A nanobody against a VapC family toxin

The binder covers a mostly helical surface of a type II toxin-antitoxin system VapC family toxin from Gemmataceae. Hydrophobic and polar side chains mingle there, with short loops adjoining the helices.

Target sequence: MLYLLDTDTFSLYLRGHLKVLGQVINHPASDLAVPIISVEELWSGWWTATRQAKSTGQAAYAYDQLTGTINELKNWLVVSFPDPAILRYHGLQRQKLNIGGNDLKIAAIALELSAVVVTRNTRDFGRVAGLALEDWSQ

Starting nanobody: QVQLQESGGGLVQAGGSLRLSCAGSGRISDFSILAWFRQAPGKEREFVSSIRRIYDQIVYRDSVKGRFTIARDNAANAVYLQMNSLKPEDTAVYYCAASEGGAGEKYWGQGTQVTVSS

Co-folded model of the target and the binder:
């Protein structure tokens, strides 16, 4: 069973959230993945922080966070967003589910892989038919 | 292949202390995550504590916070769990785990029994 961690859940893991960390350690490596969409979101956030830093301390902190994320990702399966998933994402968009664009891309990847999306936002992801969900923060 | 072995378990009265040790056949102190789990009879294995190389992040289960201390000793190639103020509900088999990163290979010890009597 493949578990695909959304951006928020992966961020909780990075920060050492008790229950998320315990779940990640307790699953075999072959069951765990993070979507490229989440990598994109995390990278973009810290990259922006480096450009907006007002002091050497703020800059160093932002670069430390970026470095830590990259060093952690070396030990994760990162799943791409290929043509079949992109086509599925477009189909989901036409349903007008009122779900954020990046979350909808994650959902499309998960449907193509028959993966479980691990998220705290079960309300939004629950609008996607056929999507299996878990919340590891509980 | 890394092999982990726990030691230091035993029978102790409530309020007592034990120190668990985990040693490995490889360099376990180099792993990104070192952790302790426990499993009581009839229950699922539960997270107890971890120490992460990045930022020396230490995490504890709420029920053991303030009573248990995890420590890494790179020179001894070991991780420890100091358990103070033990309660009967801490009775479990304690397992050491090591991982290179979240989705990296996971290595588990065979466990050591901790029994806390009233």
């Amino acid at each position: 069973m493949l578990y695909l961690l959304d951006t928020d859940t992966f961020s909780l893991y990075l920060r050492g959230h008790l229950k998320v960390l315990g779940q990640v350690i307790n699953h075999p490596a072959s069951d765990l993945a993070v979507p490229i969409i989440s990598v994109e979101e995390l990278w973009s956030g810290w990259w922006t922080a480096t450009r907006q830093a007002k002091s050497t301390g703020q800059a160093a902190y932002a670069y430390d966070q970026l470095t830590g994320t990259i060093n952690e990702l070396k030990n994760w399966l990162v799943v791409s967003f290929p043509d079949p998933a992109i086509l599925r994402y477009h189909g989901l968009q036409r349903q007008k589910l009122n779900i954020g664009g990046n979350d909808l891309k994650i959902a499309a990847i998960a449907l193509e892989l028959s993966a479980v999306v691990v998220t705290r936002n079960t309300r939004d992801f629950g609008r996607v038919a056929g999507l299996a969900l878990e919340d590891w923060s509980q | 292949q890394v092999q982990l072995q726990e030691s230091g378990g035993g029978l102790v009265q409530a309020g007592g202390s034990l120190r668990l040790s985990c040693a490995g056949s490889g360099r376990i102190s180099d792993f990104s995550i070192l952790a302790w789990f426990r499993q009581a009879p009839g229950k699922e294995r539960e997270f107890v504590s971890s120490i992460r190389r990045i930022y020396d992040q230490i995490v504890y289960r709420d029920s053991v916070k303030g009573r248990f201390t995890i420590a890494r000793d790179n020179a001894a190639n070991a991780v420890y769990l100091q358990m103070n103020s033990l309660k009967p509900e801490d009775t479990a088999v304690y397992y050491c785990a090591a991982s290179e990163g979240g989705a990296g290979e996971k290595y588990w010890g065979q466990g050591t029994q901790v029994t806390v009597s009233s």

Numbering is sequential along each chain, not by an antibody scheme. The complexes are modeled, so every structure and binding outcome is a prediction rather than a measurement. Each design makes one substitution in the parent sequence, the best so far.

1. What does K106R do in CDR3? It is predicted to impair binding. Lys106 packs on target Ile25 and hydrogen-bonds to the His27 backbone. Arginine adds bonds to the Val24 and Ile25 backbones but packs on Ala29 instead, while binder Arg52 loses its salt bridge to target Glu72. The extra bonds apparently do not repay the rearrangement.

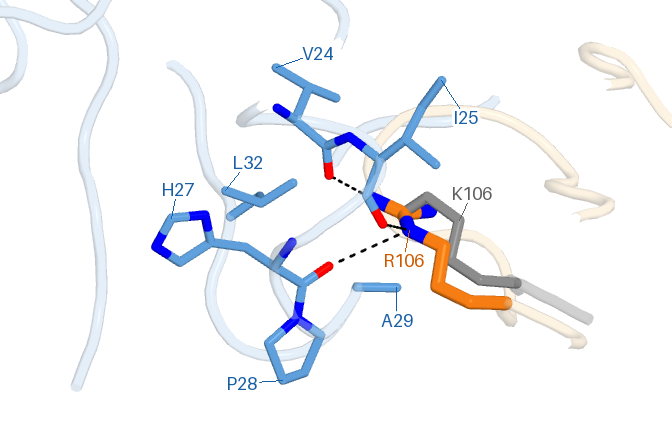
K106R near target Val24, Ile25, His27 and Ala29, with the old side chain gray, the new one orange and target residues blue. Only one of the repeated predictions is pictured each time, with dashes for its possible hydrogen bonds; the text counts only contacts that most of the models share.

2. How does G104Y, also in CDR3, fare? It comes out far behind in the prediction. Gly104 makes a backbone-to-backbone hydrogen bond with target Asn75, whereas the tyrosine design finds no reliable binding position. A bulky ring may prevent this close approach.

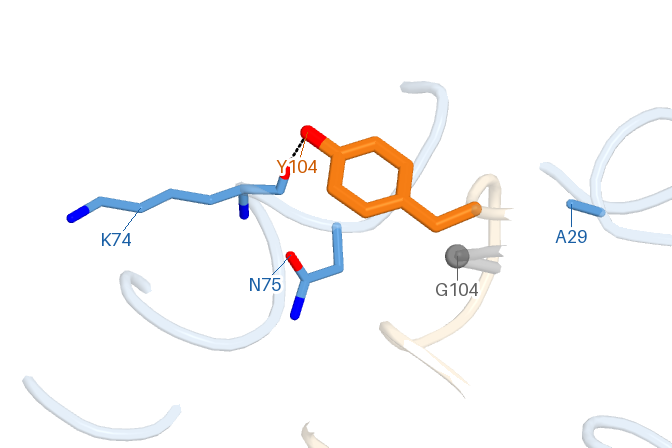
G104Y with target Ala29, Lys74 and Asn75.

3. What about G102W in the same loop? Predicted binding is greatly impaired. The Gly102 backbone hydrogen-bonds to target Tyr13 and Glu72; with tryptophan, the complex cannot be modeled with confidence. There is probably too little room for it.

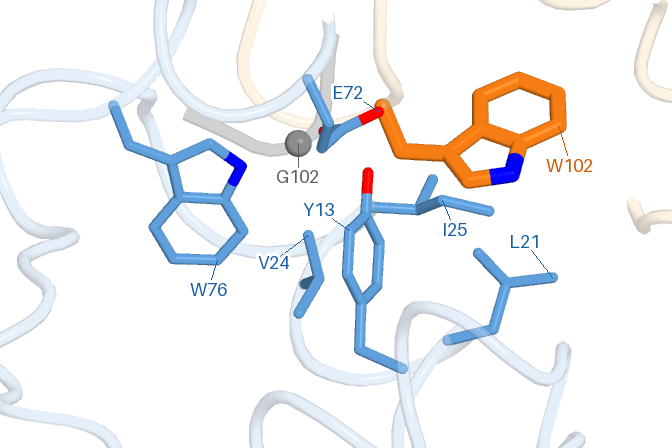
G102W beside target Tyr13, Glu72 and Trp76.

4. What follows from S50D in CDR2? This design falls far behind in the prediction. Ser50 only grazes target Leu21, and aspartate leaves the binder's placement uncertain. Burying a charge beside leucine could be costly.

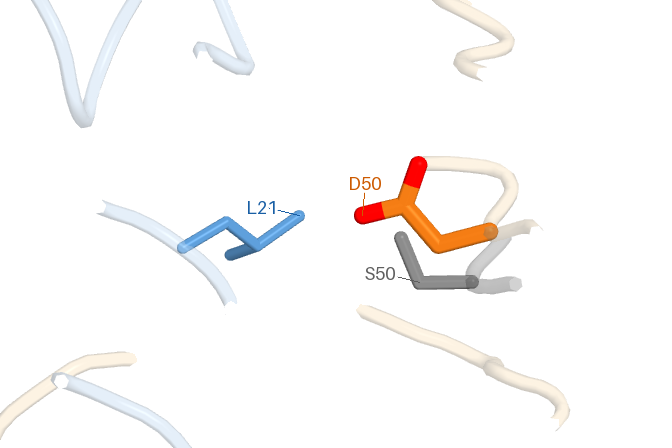
S50D next to target Leu21.

5. How does A103I in CDR3 compare? It is predicted to impair binding severely. Ala103 packs on target Trp76 and bonds backbone to backbone with Asn75. Isoleucine yields no dependable complex, perhaps because its branched side chain crowds the loop.

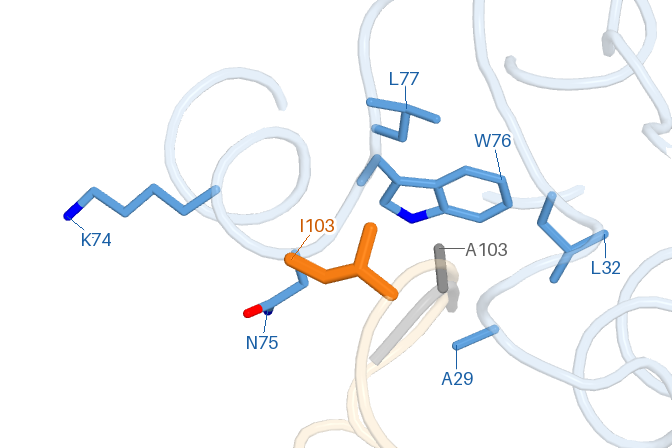
A103I near target Asn75 and Trp76.

6. What is the effect of R52L in CDR2? It comes out about level in the prediction, and the parent sequence stays. Arg52 packs on target Tyr13, hydrogen-bonds to Tyr13 and Leu14, and forms a salt bridge with Glu72. Leucine packs on Leu21 instead, while binder Ile54 and Tyr55 settle against target Leu14. Hydrophobic contact seems to offset the lost polar bonds.

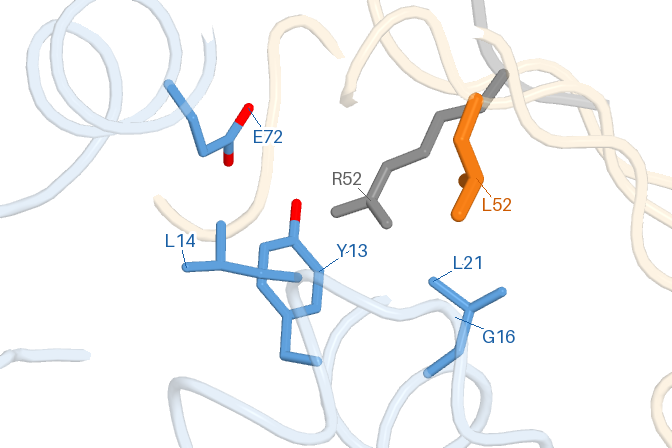
R52L with target Tyr13, Leu14, Leu21 and Glu72.

7. How does Y55F in CDR2 turn out? It is predicted to improve binding and becomes the parent sequence. Tyr55 hydrogen-bonds to the target's Asp64 backbone; phenylalanine, lacking the hydroxyl, packs on Gln65 and Gly68. Binder Arg52 and Trp108 also gain packing, although some hydrogen bonds elsewhere disappear. Freed of its hydroxyl, the ring may lie better against the helix.

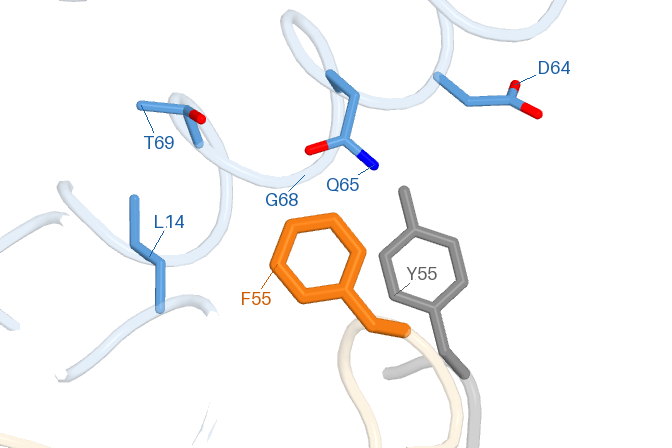
Y55F beside target Asp64, Gln65 and Gly68.

8. What happens with G101I in CDR3? The prediction puts it far behind. Gly101 lies near target Tyr13, Glu72, Asn75 and Trp76 with little contact, and isoleucine gives no trustworthy docking. The loop may need glycine's small size or flexibility here.

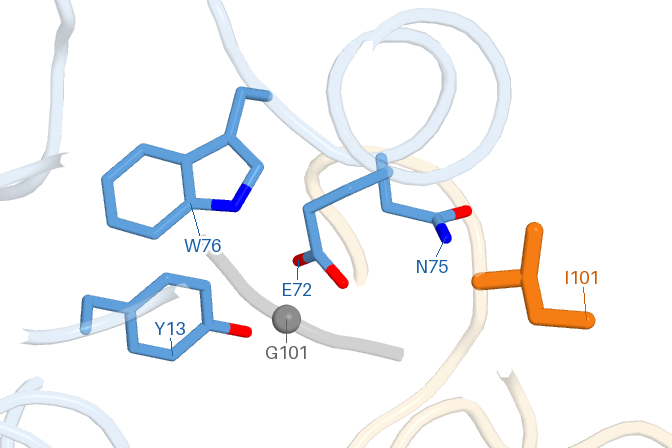
G101I laid onto the earlier design's pose, near target Tyr13, Glu72, Asn75 and Trp76.

9. Where does F55L leave the design? It comes out far behind in the prediction. The packing of Phe55 on target Gln65 and Gly68 gives way to no consistent contact, and binder Ile54 also leaves Gly68. Leucine is hydrophobic but presumably cannot replace a flat ring.

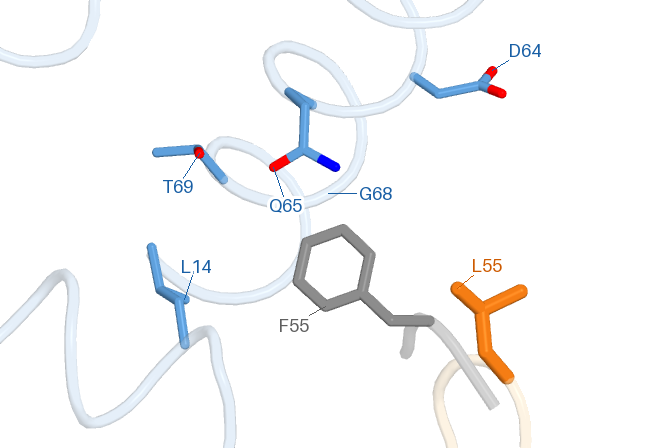
F55L near target Gln65 and Gly68.

10. What does A103L do in CDR3? It is predicted to impair binding greatly. Leucine keeps alanine's backbone bond to target Asn75 and its packing on Asn75 and Trp76, and also reaches Leu77. Binder Glu100, however, loses its backbone bond to Asn75, suggesting that the added bulk shifts the loop.

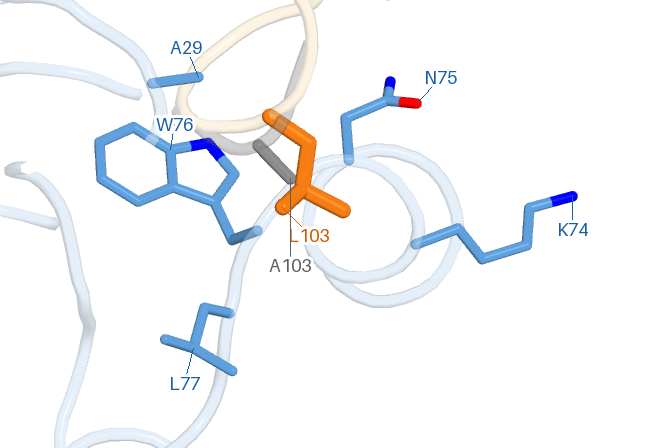
A103L with target Asn75, Trp76 and Leu77.

11. And F55N in CDR2? Predicted binding again suffers badly. Unlike phenylalanine, asparagine holds no lasting contact with target Gln65 or Gly68, and binder Arg52 and Ile54 lose contacts too. An aromatic ring at position 55 appears to steady its neighbors.

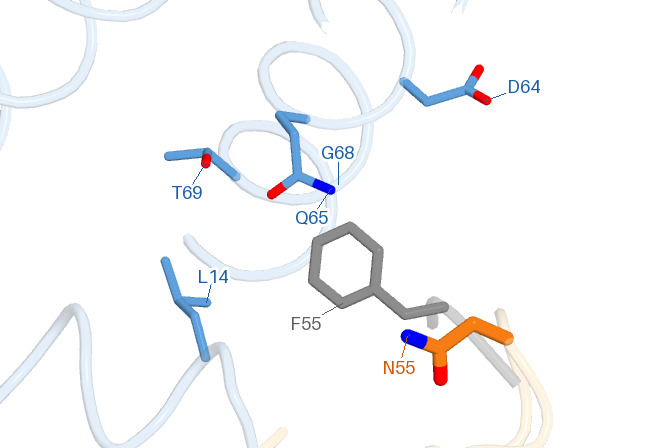
F55N near target Gln65 and Gly68.

12. How does G102M in CDR3 perform? It comes out far behind in the prediction. In this parent sequence Gly102 bonds to the target's Asn75 backbone, but methionine leaves no convincing complex. Even a flexible side chain seems too large here.

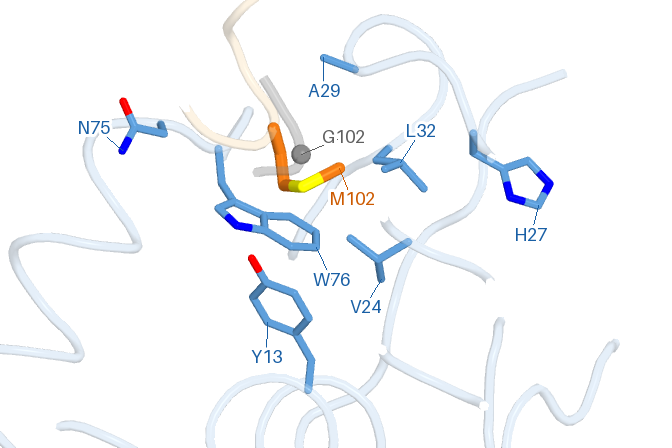
G102M beside target Tyr13, Asn75 and Trp76.

13. What comes of R52K in CDR2? It is predicted to impair binding sharply. Arg52 engages target Tyr13, Leu21 and Glu72, whereas the lysine design has no well-defined placement. Positive charge alone is evidently insufficient, and since leucine is tolerated in an earlier parent sequence, lysine's compact charge may itself fit poorly.

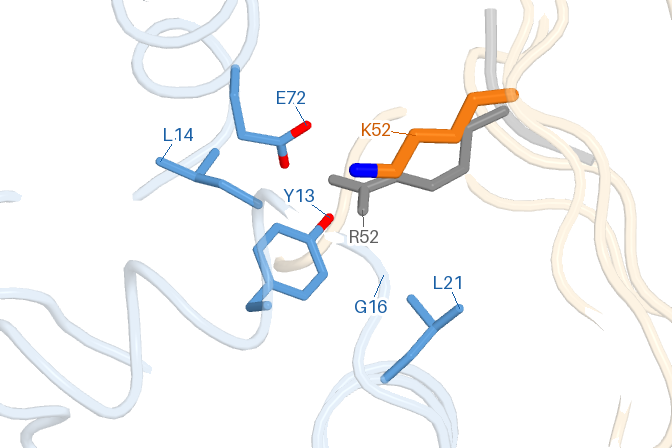
R52K with target Tyr13, Leu21 and Glu72.

14. What does A103G bring to CDR3? It comes out ahead in the prediction and becomes the parent sequence. Glycine gives up alanine's backbone bond to target Asn75 and its packing on Asn75 and Trp76, keeping only glancing contact. Binder Gly104 regains its backbone bond to Asn75, and Phe47 packs on target Gly22. Removing the methyl group may let the loop seat more comfortably.

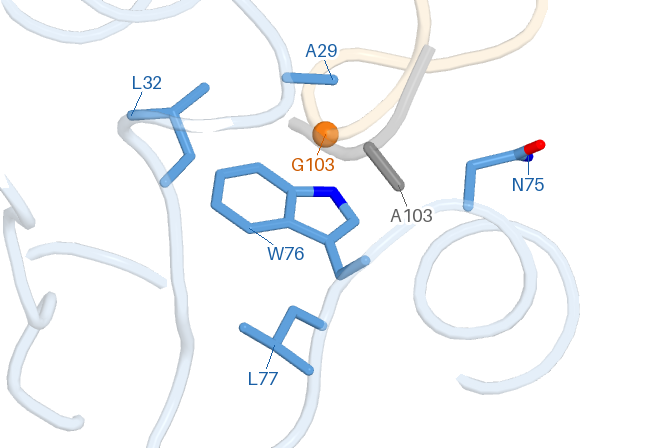
A103G near target Ala29, Leu32, Asn75 and Trp76.

15. How does G103R fare at that position? It is predicted to impair binding heavily. Where glycine merely brushes the target, arginine packs on Asn75 and Trp76 and bonds to the Asn75 backbone. Binder Gly102 trades its bonds to target Tyr13 and Glu72 for Asn75, and Gly104 loses its hold there. Bulk again seems to displace the loop.

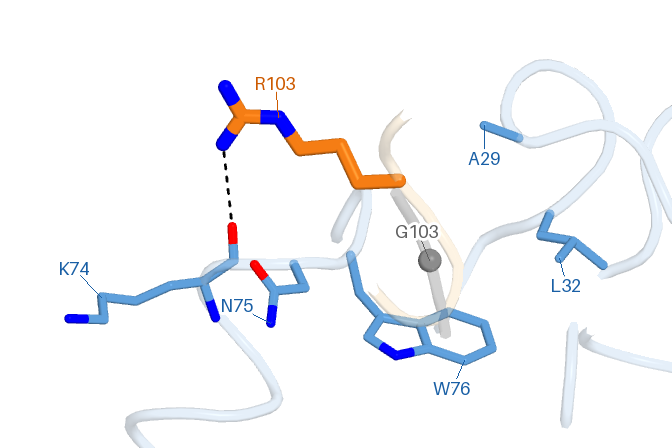
G103R with target Asn75 and Trp76.

16. What about R52Y in CDR2? It comes out behind in the prediction. Tyrosine preserves arginine's packing on target Tyr13 and Leu21 and its bond to the Tyr13 backbone. It adds a further Tyr13 bond and contact with Gly16, but loses the Leu14 backbone bond. These contacts do not clearly explain the setback.

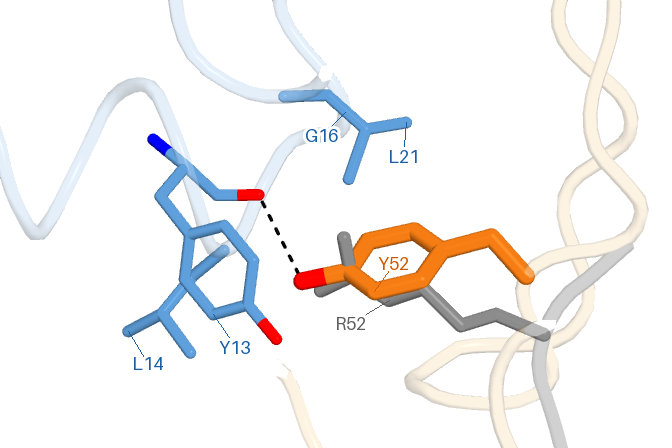
R52Y beside target Tyr13, Leu14, Gly16 and Leu21.

17. What does I54M do in CDR2? Predicted binding is essentially unchanged, so the parent sequence stays. Ile54 packs on target Glu72, methionine on Gly68 instead, and binder Arg52 loses its packing on target Leu21. Either hydrophobic side chain seems to suit this helix.

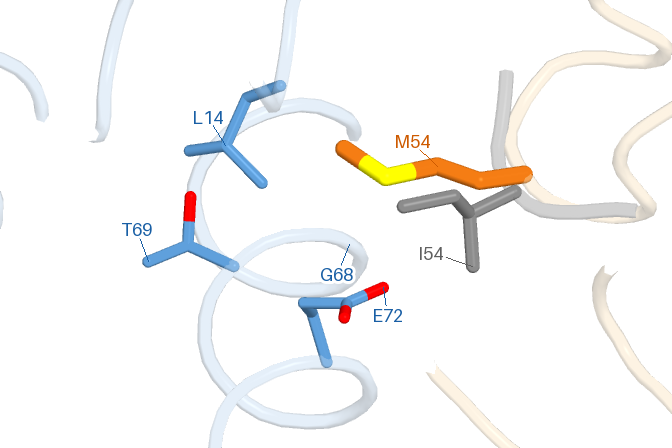
I54M with target Gly68 and Glu72.

The best design carries Y55F and A103G. It comes out far ahead of the start in the prediction, with a confidently modeled interface.

Final sequence: QVQLQESGGGLVQAGGSLRLSCAGSGRISDFSILAWFRQAPGKEREFVSSIRRIFDQIVYRDSVKGRFTIARDNAANAVYLQMNSLKPEDTAVYYCAASEGGGGEKYWGQGTQVTVSS

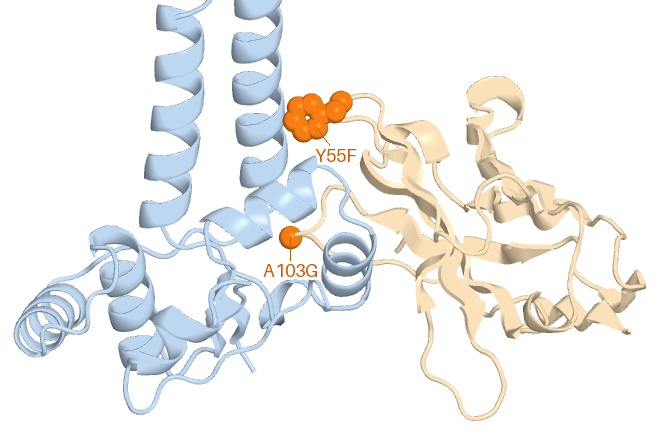
The final complex, with the target pale blue, the binder pale orange and side chains that differ from the start as orange spheres.

What does this target want from a binder? The predictions favor hydrophobic cover for target Leu18, Leu21, Gly22 and Ile25, supplied by binder Ile33, Phe37, Phe47, Val59 and Trp108, although these positions are not varied here. In CDR2 they favor phenylalanine at 55, against target Leu14, Gln65 and Gly68, and isoleucine or methionine at 54. Binder Arg52 and Gln57 hydrogen-bond to the target backbone from Tyr13 to Arg15, though leucine at 52 does about as well alongside Tyr55.

In CDR3 the predictions favor glycines from 101 through 104, letting the binder's backbone bond to target Tyr13, Glu72 and Asn75, and lysine over arginine at 106. They disfavor bulk in that glycine stretch, aspartate at 50, lysine or tyrosine at 52, and leucine or asparagine at 55.